The target is the YhcG PDDEXK nuclease domain-containing protein.

Target sequence: MQSKKSIGQQAVAQLTQIPWGHNITIISKCRNPDEAFFYIQKTIQNNWSRSVLTHHIESNLFKREGKAITNFKATLPKPQSDLANETLKDPYNFDFLTLTEKHNEKELENALVNHVTKFLLELGAGFSYIGQQYKLEVSGDEFFIDLLFYHVQLHCYVVVELKSVKFKPEFAGKLNFYVSAVDGTLKSEQDNATIGILICKSKNDTVVEYSLKDVHKPIGVSEYIITKNLPDEFKSCLPSIEEIETELNGGEEWQQ

Starting nanobody binder, numbered sequentially like the target: QVQLVESGGGLVQPGRSLRLSCAASGYDISHRVMAWYRQAPGKQRELVASIGIVGRTDYADSVKGRFTISRDNGKNTVYLQMNSLKPEDTAVYYCNVKGTSYWGQGTQVTVSS

The predicted pose of the binder on its target:
């Protein structure tokens, strides 16, 4: 968490470090000095274009960054725990997708992969996409991770599980197993502990907190939002769920 | 159909070198952790070296400084350069897509005078 220093001193020193068009965008769109300072710092750190900066301001990154419910303080050493918390958002903004309000988990997962560049932008700097439905075998049993990433600044694998429904405590247990499996199979000695991110359609924060208390692997839980849903009448132009499931039903029985 | 085919094994004298290759077909290894294992007679299969998706490598202590794992994703192939070979390196060497049951059939390496 950044200290609340004198904004005037920090803002003046940093205004000269970003293009004037960016400064105009920040001044015109931000509601207070803390928000303006946040976006100036992010622009410098990430070398954002003006269009990327505008996207983050309009999607209210300032209020979303570092807001996931996690057990990282209990499961990761410092400073890794603080860095991991800062990496996660709550909610994640998936407005770049073209989904109906009633989309299912497979539709969400496929849409994110079909727009992987925009998904990576929303996940934030440092995420490198590895794969979808990433196969792991543990003692003869096959498991498929929804989405697998490597985070180059955290120096760890990141397991992302998607739920197109409200958070349930059992989701944390499944994700804890996948994090353990990645640590046991893919992780090198040079990597930091694997982190799990569970992204649900909605959640009760207290239920999440209780669910994470006894979870031993590093897990964070966030919601996603889509405020620009595809109208339901266009759904008939998409491949049927059965067609997608038929083509994907090559190996993972736990999804069925 | 996924196939991993190892090659480059053989009989060599102590102190010499071999380069093993593992060519994958039917499976893109670019986004997988790849590993070499070995199994000597009467012993359990052990990890020799692994190469991660971002290029991080790990080595068993017994081979550090002598063996080098590398990959060429354009050829869908992983390599094990084995230098300064010792009799205790004698084993069947297997290529594996780590975290899966995809294994090669193995290539024999024998180090003896």

All structures and effects described here are computed, not measured, and real binding may differ.

Binder Tyr102, in CDR3, hydrogen-bonds to target Lys135. Does Tyr102Leu strengthen the binder's hold on the target?

Prediction: No, modelled binding stays roughly where it was. Leucine cannot make that bond and finds no lasting partner, which suggests the bond contributes little. The starting design remains the template, the best design so far, on which the next candidate is built.

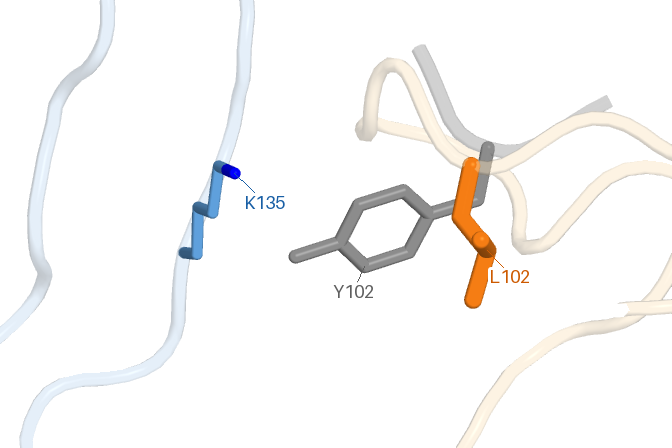
Tyr102Leu near target Lys135, with the old side chain gray, the new one orange and the target blue. Each close-up shows one of several predicted models, with close polar atoms joined by dashes; the discussion ignores those that don't recur across predictions.

Binder Arg32, in CDR1, rests against target Tyr134 and hydrogen-bonds to it and to the Lys135 backbone. Does Arg32Ala give better affinity than the template has?

Prediction: No, computed affinity is poorer, and the change is dropped. This candidate cannot be placed reliably on the target. Alanine probably lacks the reach and the hydrogen-bond donors needed here.

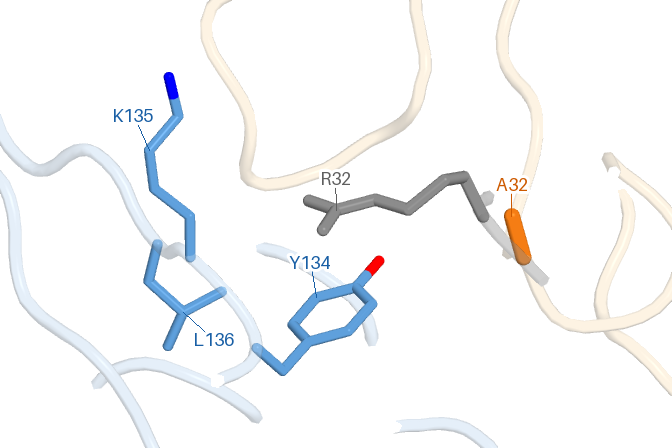
Arg32Ala beside target Tyr134, Lys135 and Leu136.

Binder Val54, in CDR2, lies against target Tyr150. Is Val54Gln likely to make the binder stickier?

Prediction: No, it is expected to be less sticky, so valine stays. No dependable binding arrangement emerges, but a longer, polar side chain may suit the aromatic surface less well than compact valine.

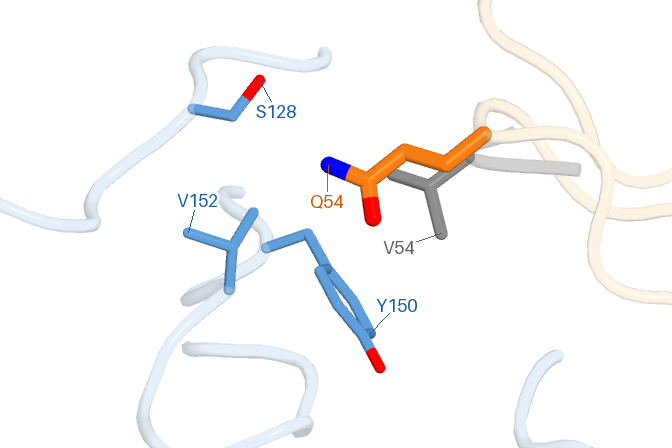
Val54Gln overlaid on the template's pose, with target Ser128, Tyr150 and Val152.

Binder Val33 in CDR1 touches target Leu186, and binder Tyr102 bonds to target Lys135. In CDR2, Asp58 meets target Ser188 and hydrogen-bonds to the backbone of Glu189, close to its negative side chain. Does Val33Ala/Asp58His/Tyr102Val strengthen the hold?

Prediction: Yes, predicted binding is far stronger, and this candidate becomes the template. The binder shifts position. Ala33 still touches target Leu186 and adds a backbone-to-backbone hydrogen bond with Thr185. His58 lies against target Glu189 and Gln190, bonding to the latter, while Val102 has no steady partner. Binder Arg32 moves from target Tyr134 and Lys135 to Glu137 and Thr185, and binder His31 now bonds to target Tyr134 through its side chain instead of its backbone. Relief of charge repulsion at 58 and a closer approach at 33 are plausible causes, but neither is tested alone.

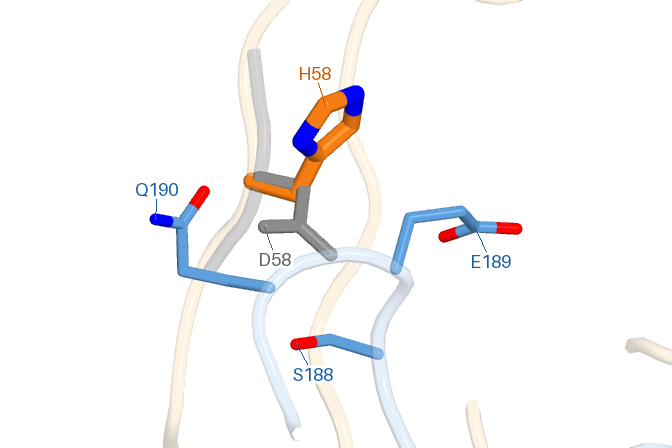
Asp58His with target Ser188, Glu189 and Gln190, the old binder overlaid on the new pose.

Binder Ser30 in CDR1 grazes target Tyr134, and Ala33 meets target Thr185 and Leu186. In CDR3, Lys98 touches target Gly184, bonds to the Lys187 backbone and forms a salt bridge with Glu189. Does Ser30Lys/Ala33Val/Lys98Arg improve on the template's affinity?

Prediction: No, computed affinity is far poorer, and the template stands. The new contacts are uncertain. Valine may crowd the backbone contact, and arginine, though still positive, may not fit where lysine does. The effects cannot be separated.

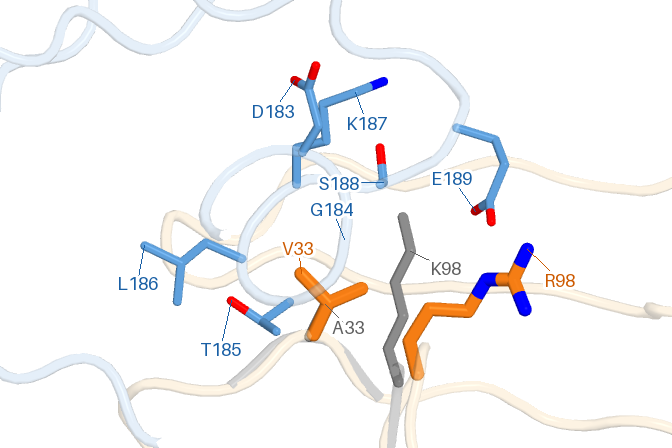
Lys98Arg and Ala33Val overlaid on the template's pose, along target Asp183 to Glu189.

Binder Thr57 in CDR2 brushes target Ser188 and Gln190, while Ala33 sits on target Leu186 and Lys98 pairs with target Glu189. Is Ala33Phe/Thr57Ile/Lys98Glu likely to make the binder stickier?

Prediction: No, it is expected to be much less sticky and is set aside. Its placement is unresolved. Glutamate would turn a salt bridge into repulsion, and phenylalanine may be too bulky, though no single change can be blamed.

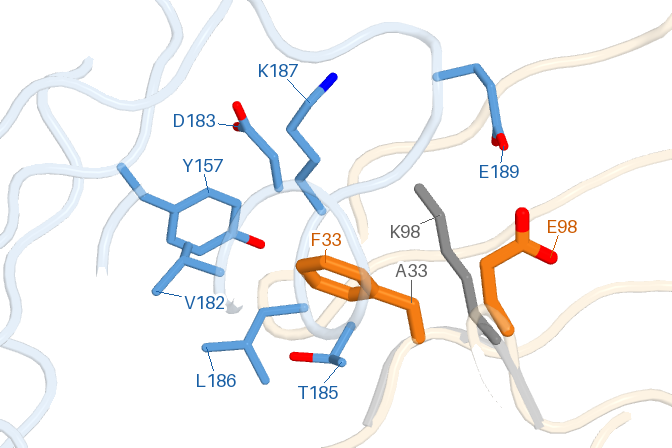
Lys98Glu and Ala33Phe overlaid on the template's pose, near target Thr185, Leu186, Lys187 and Glu189.

Binder Ile53, in CDR2, nestles among target Tyr134, Tyr157 and Leu186, its backbone bonding to the last two. Does Ile53Asn strengthen the hold?

Prediction: No, modelled binding gets far weaker, so isoleucine stays. Asparagine keeps the backbone bonds, still touches target Tyr157 and Leu186, and swaps packing against Tyr134 for a hydrogen bond. This hydrophobic patch probably rewards a nonpolar side chain, and the new bond seems not to repay the cost of stripping water from an amide.

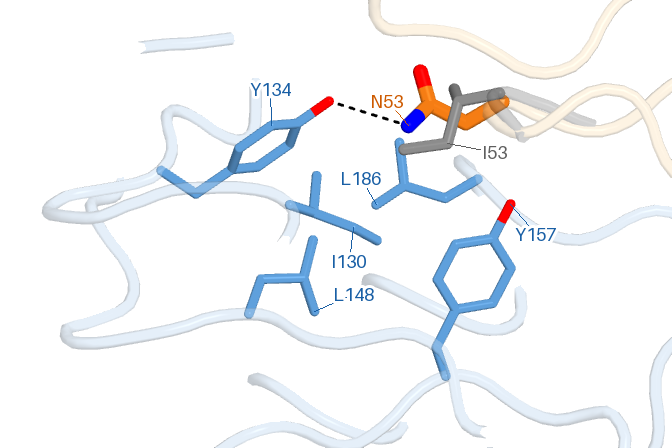
Ile53Asn among target Ile130, Tyr134, Leu148, Tyr157 and Leu186.

Binder His31 bonds to target Tyr134, and Val54 contacts target Ile130, Tyr150 and Tyr157, with a backbone bond to Tyr157. In CDR2, Arg56 bonds to target Tyr150, His155 and Ser188 and forms a salt bridge with Asp191. Does His31Lys/Val54Pro/Arg56Tyr give better affinity?

Prediction: No, predicted affinity is far poorer, and the changes are discarded. No trustworthy complex results. Tyrosine cannot supply arginine's charge, and proline lacks a backbone hydrogen-bond donor and may distort the loop, so either could contribute.

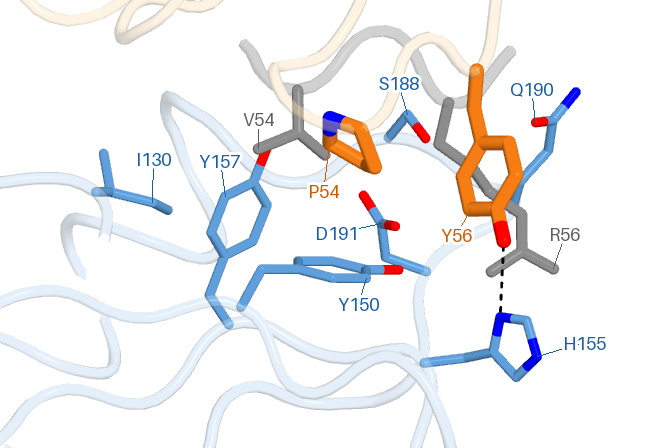
Arg56Tyr and Val54Pro near target Tyr150, His155, Tyr157 and Asp191.

Binder Arg32 forms a salt bridge with target Glu137, bonds to its backbone and leans on Thr185. Nearby, Ser30 skims target Tyr134, and Ala33 meets target Thr185 and Leu186. Is Ser30Lys/Arg32Lys/Ala33Val likely to make the binder stickier?

Prediction: No, it is modelled as much less sticky, with no clear placement, and the template is kept. Lysine may not reproduce arginine's hydrogen bonding. However, Ser30Lys and Ala33Val also appear together in an earlier poor candidate, so the fault may lie with them.

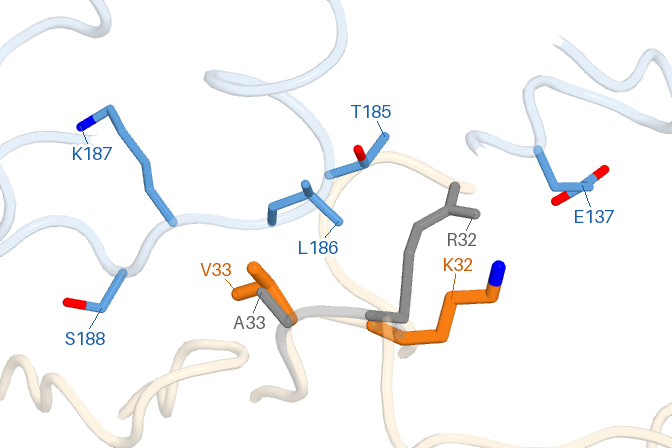
Arg32Lys and Ala33Val overlaid on the template's pose, near target Glu137, Thr185 and Leu186.

Binder Ser50, in CDR2, hydrogen-bonds to target Glu189. Does Ser50Tyr strengthen the hold?

Prediction: No, computed binding is far weaker, and serine stays. The new geometry is uncertain. Both residues carry a hydroxyl, but tyrosine's sits beyond a large ring that probably crowds the target loop.

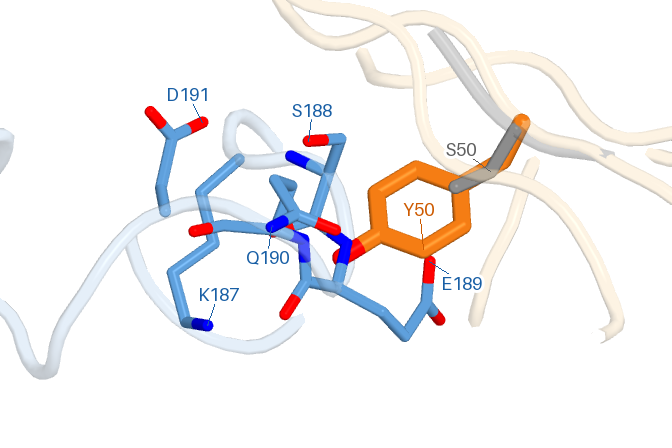
Ser50Tyr overlaid on the template's pose, beside target Lys187 to Asp191.

Binder Tyr27 in CDR1 grazes target Glu137, and Gly52 in CDR2 lightly contacts target Tyr157 and Leu186 to Ser188. Binder Lys98 pairs with target Glu189. Does Tyr27Phe/Gly52Lys/Lys98Asn give better affinity?

Prediction: No, expected affinity is far poorer, leaving the template unchanged. The contacts cannot be assigned reliably. There may be no room for lysine at 52, and neutral asparagine at 98 would forfeit the salt bridge.

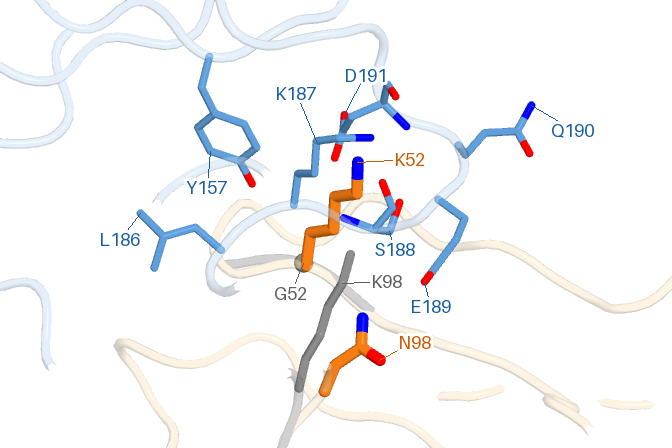
Lys98Asn and Gly52Lys overlaid on the template's pose, with target Tyr157 and Leu186 to Asp191.

Binder His58 rests on target Glu189 and Gln190 and hydrogen-bonds to Gln190. Is His58Tyr likely to make the binder stickier?

Prediction: Yes, it is predicted to be stickier and becomes the template. Tyrosine lies against the same residues without the hydrogen bond. Its larger ring may cover this loop better, suggesting that packing matters more here than that bond.

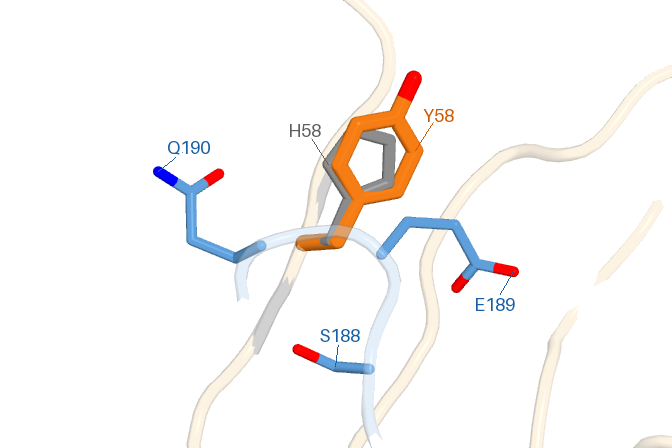
His58Tyr beside target Ser188, Glu189 and Gln190.

Binder His31, in CDR1, hydrogen-bonds to target Tyr134. Does His31Gln strengthen the hold?

Prediction: No, modelled binding stays about the same, and histidine is retained. Glutamine only brushes target Tyr134, Lys135 and Leu186, so the lost bond appears dispensable.

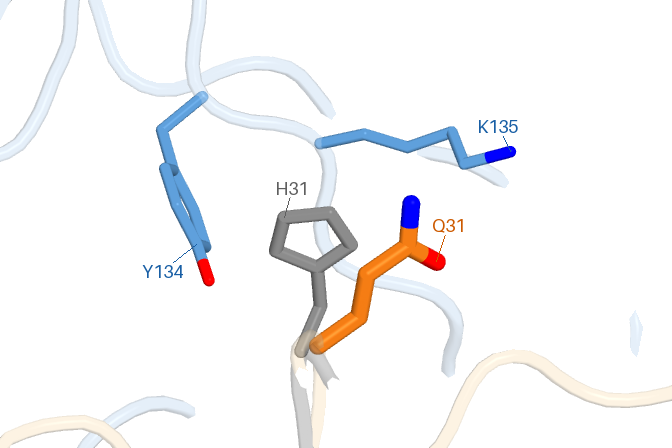
His31Gln near target Tyr134 and Lys135.

Binder Gly52 skims target Tyr157 and Leu186 to Ser188, Tyr58 covers target Glu189 and Gln190, and Lys98 engages target Gly184, Lys187 and Glu189. Does Gly52Met/Tyr58Thr/Lys98Gln improve on the template's affinity?

Prediction: No, computed affinity is far poorer, and the candidate is dropped. It has no convincing position on the target. Added bulk at 52, loss of the ring at 58 and loss of charge at 98 could each play a part.

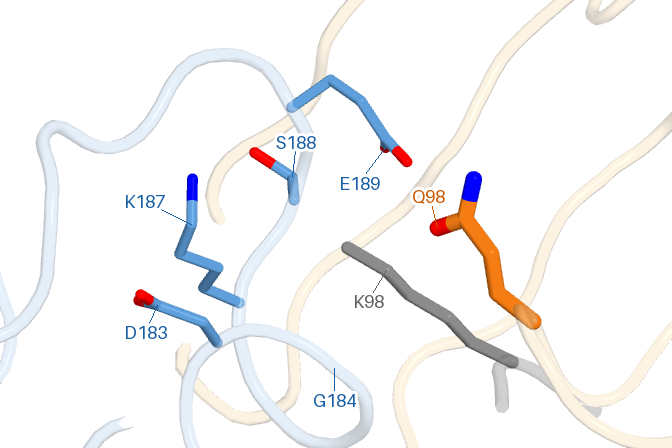
Lys98Gln overlaid on the template's pose, near target Asp183, Gly184, Lys187 and Glu189.

Binder Thr57 makes only glancing contact with target Ser188 and Gln190. Is Thr57Asn likely to make the binder stickier?

Prediction: Yes, it is expected to be stickier, and the change is carried forward. Asparagine touches the same residues just as lightly, so its own contacts do not explain the gain. Binder Arg56 gains backbone-mediated bonds with target Gln190 and Asp191 while losing those to Tyr150 and His155, and binder Val54 leaves target Ile130. The benefit may come from a small adjustment of CDR2.

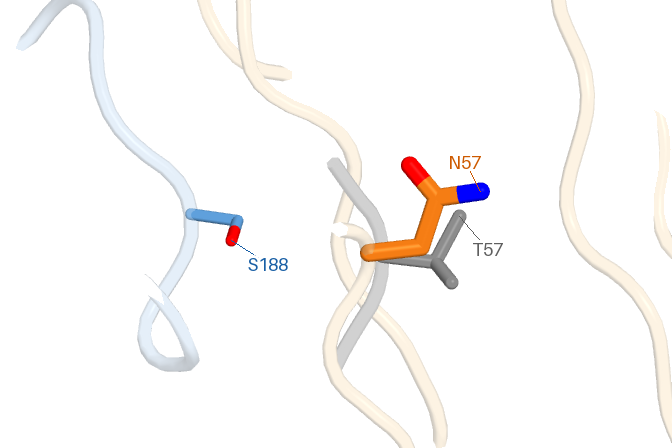
Thr57Asn beside target Ser188.

The best design overall carries Val33Ala/Thr57Asn/Asp58Tyr/Tyr102Val. It is predicted to bind far better than the starting nanobody, with a confidently modelled interface.

Final sequence: QVQLVESGGGLVQPGRSLRLSCAASGYDISHRAMAWYRQAPGKQRELVASIGIVGRNYYADSVKGRFTISRDNGKNTVYLQMNSLKPEDTAVYYCNVKGTSVWGQGTQVTVSS

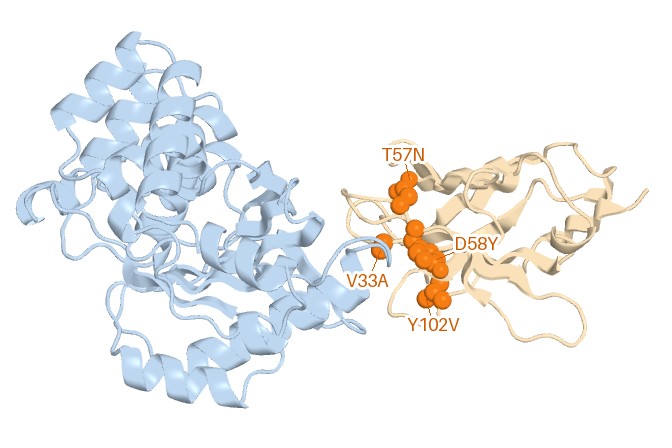
The final complex, with the target pale blue, the binder pale orange and side chains that differ from the start as orange spheres.

Against this target, the predictions favor nonpolar side chains at binder positions 53 and 54, covering the patch of target Ile130, Tyr134, Tyr150, Tyr157 and Leu186. A polar amide at either position weakens predicted binding.

Around that patch, they favor positive charges facing acidic residues: binder Arg32 with target Glu137, binder Arg56 with target Asp191, and binder Lys98 with target Glu189. The case for Arg56 and Lys98 rests on contacts and combined changes. Along the target's Ser188 to Gln190 loop, the binder does best with a small Ser50, Asn57 and an aromatic Tyr58. Small residues at binder positions 33 and 52 also look preferable, although neither is tested alone, while 31 and 102 tolerate the single changes tried.

The predictions argue against bulk at 50, and probably at 33 and 52, against acidic side chains near target Glu189, and against giving up hydrophobic packing at 53 for an extra hydrogen bond.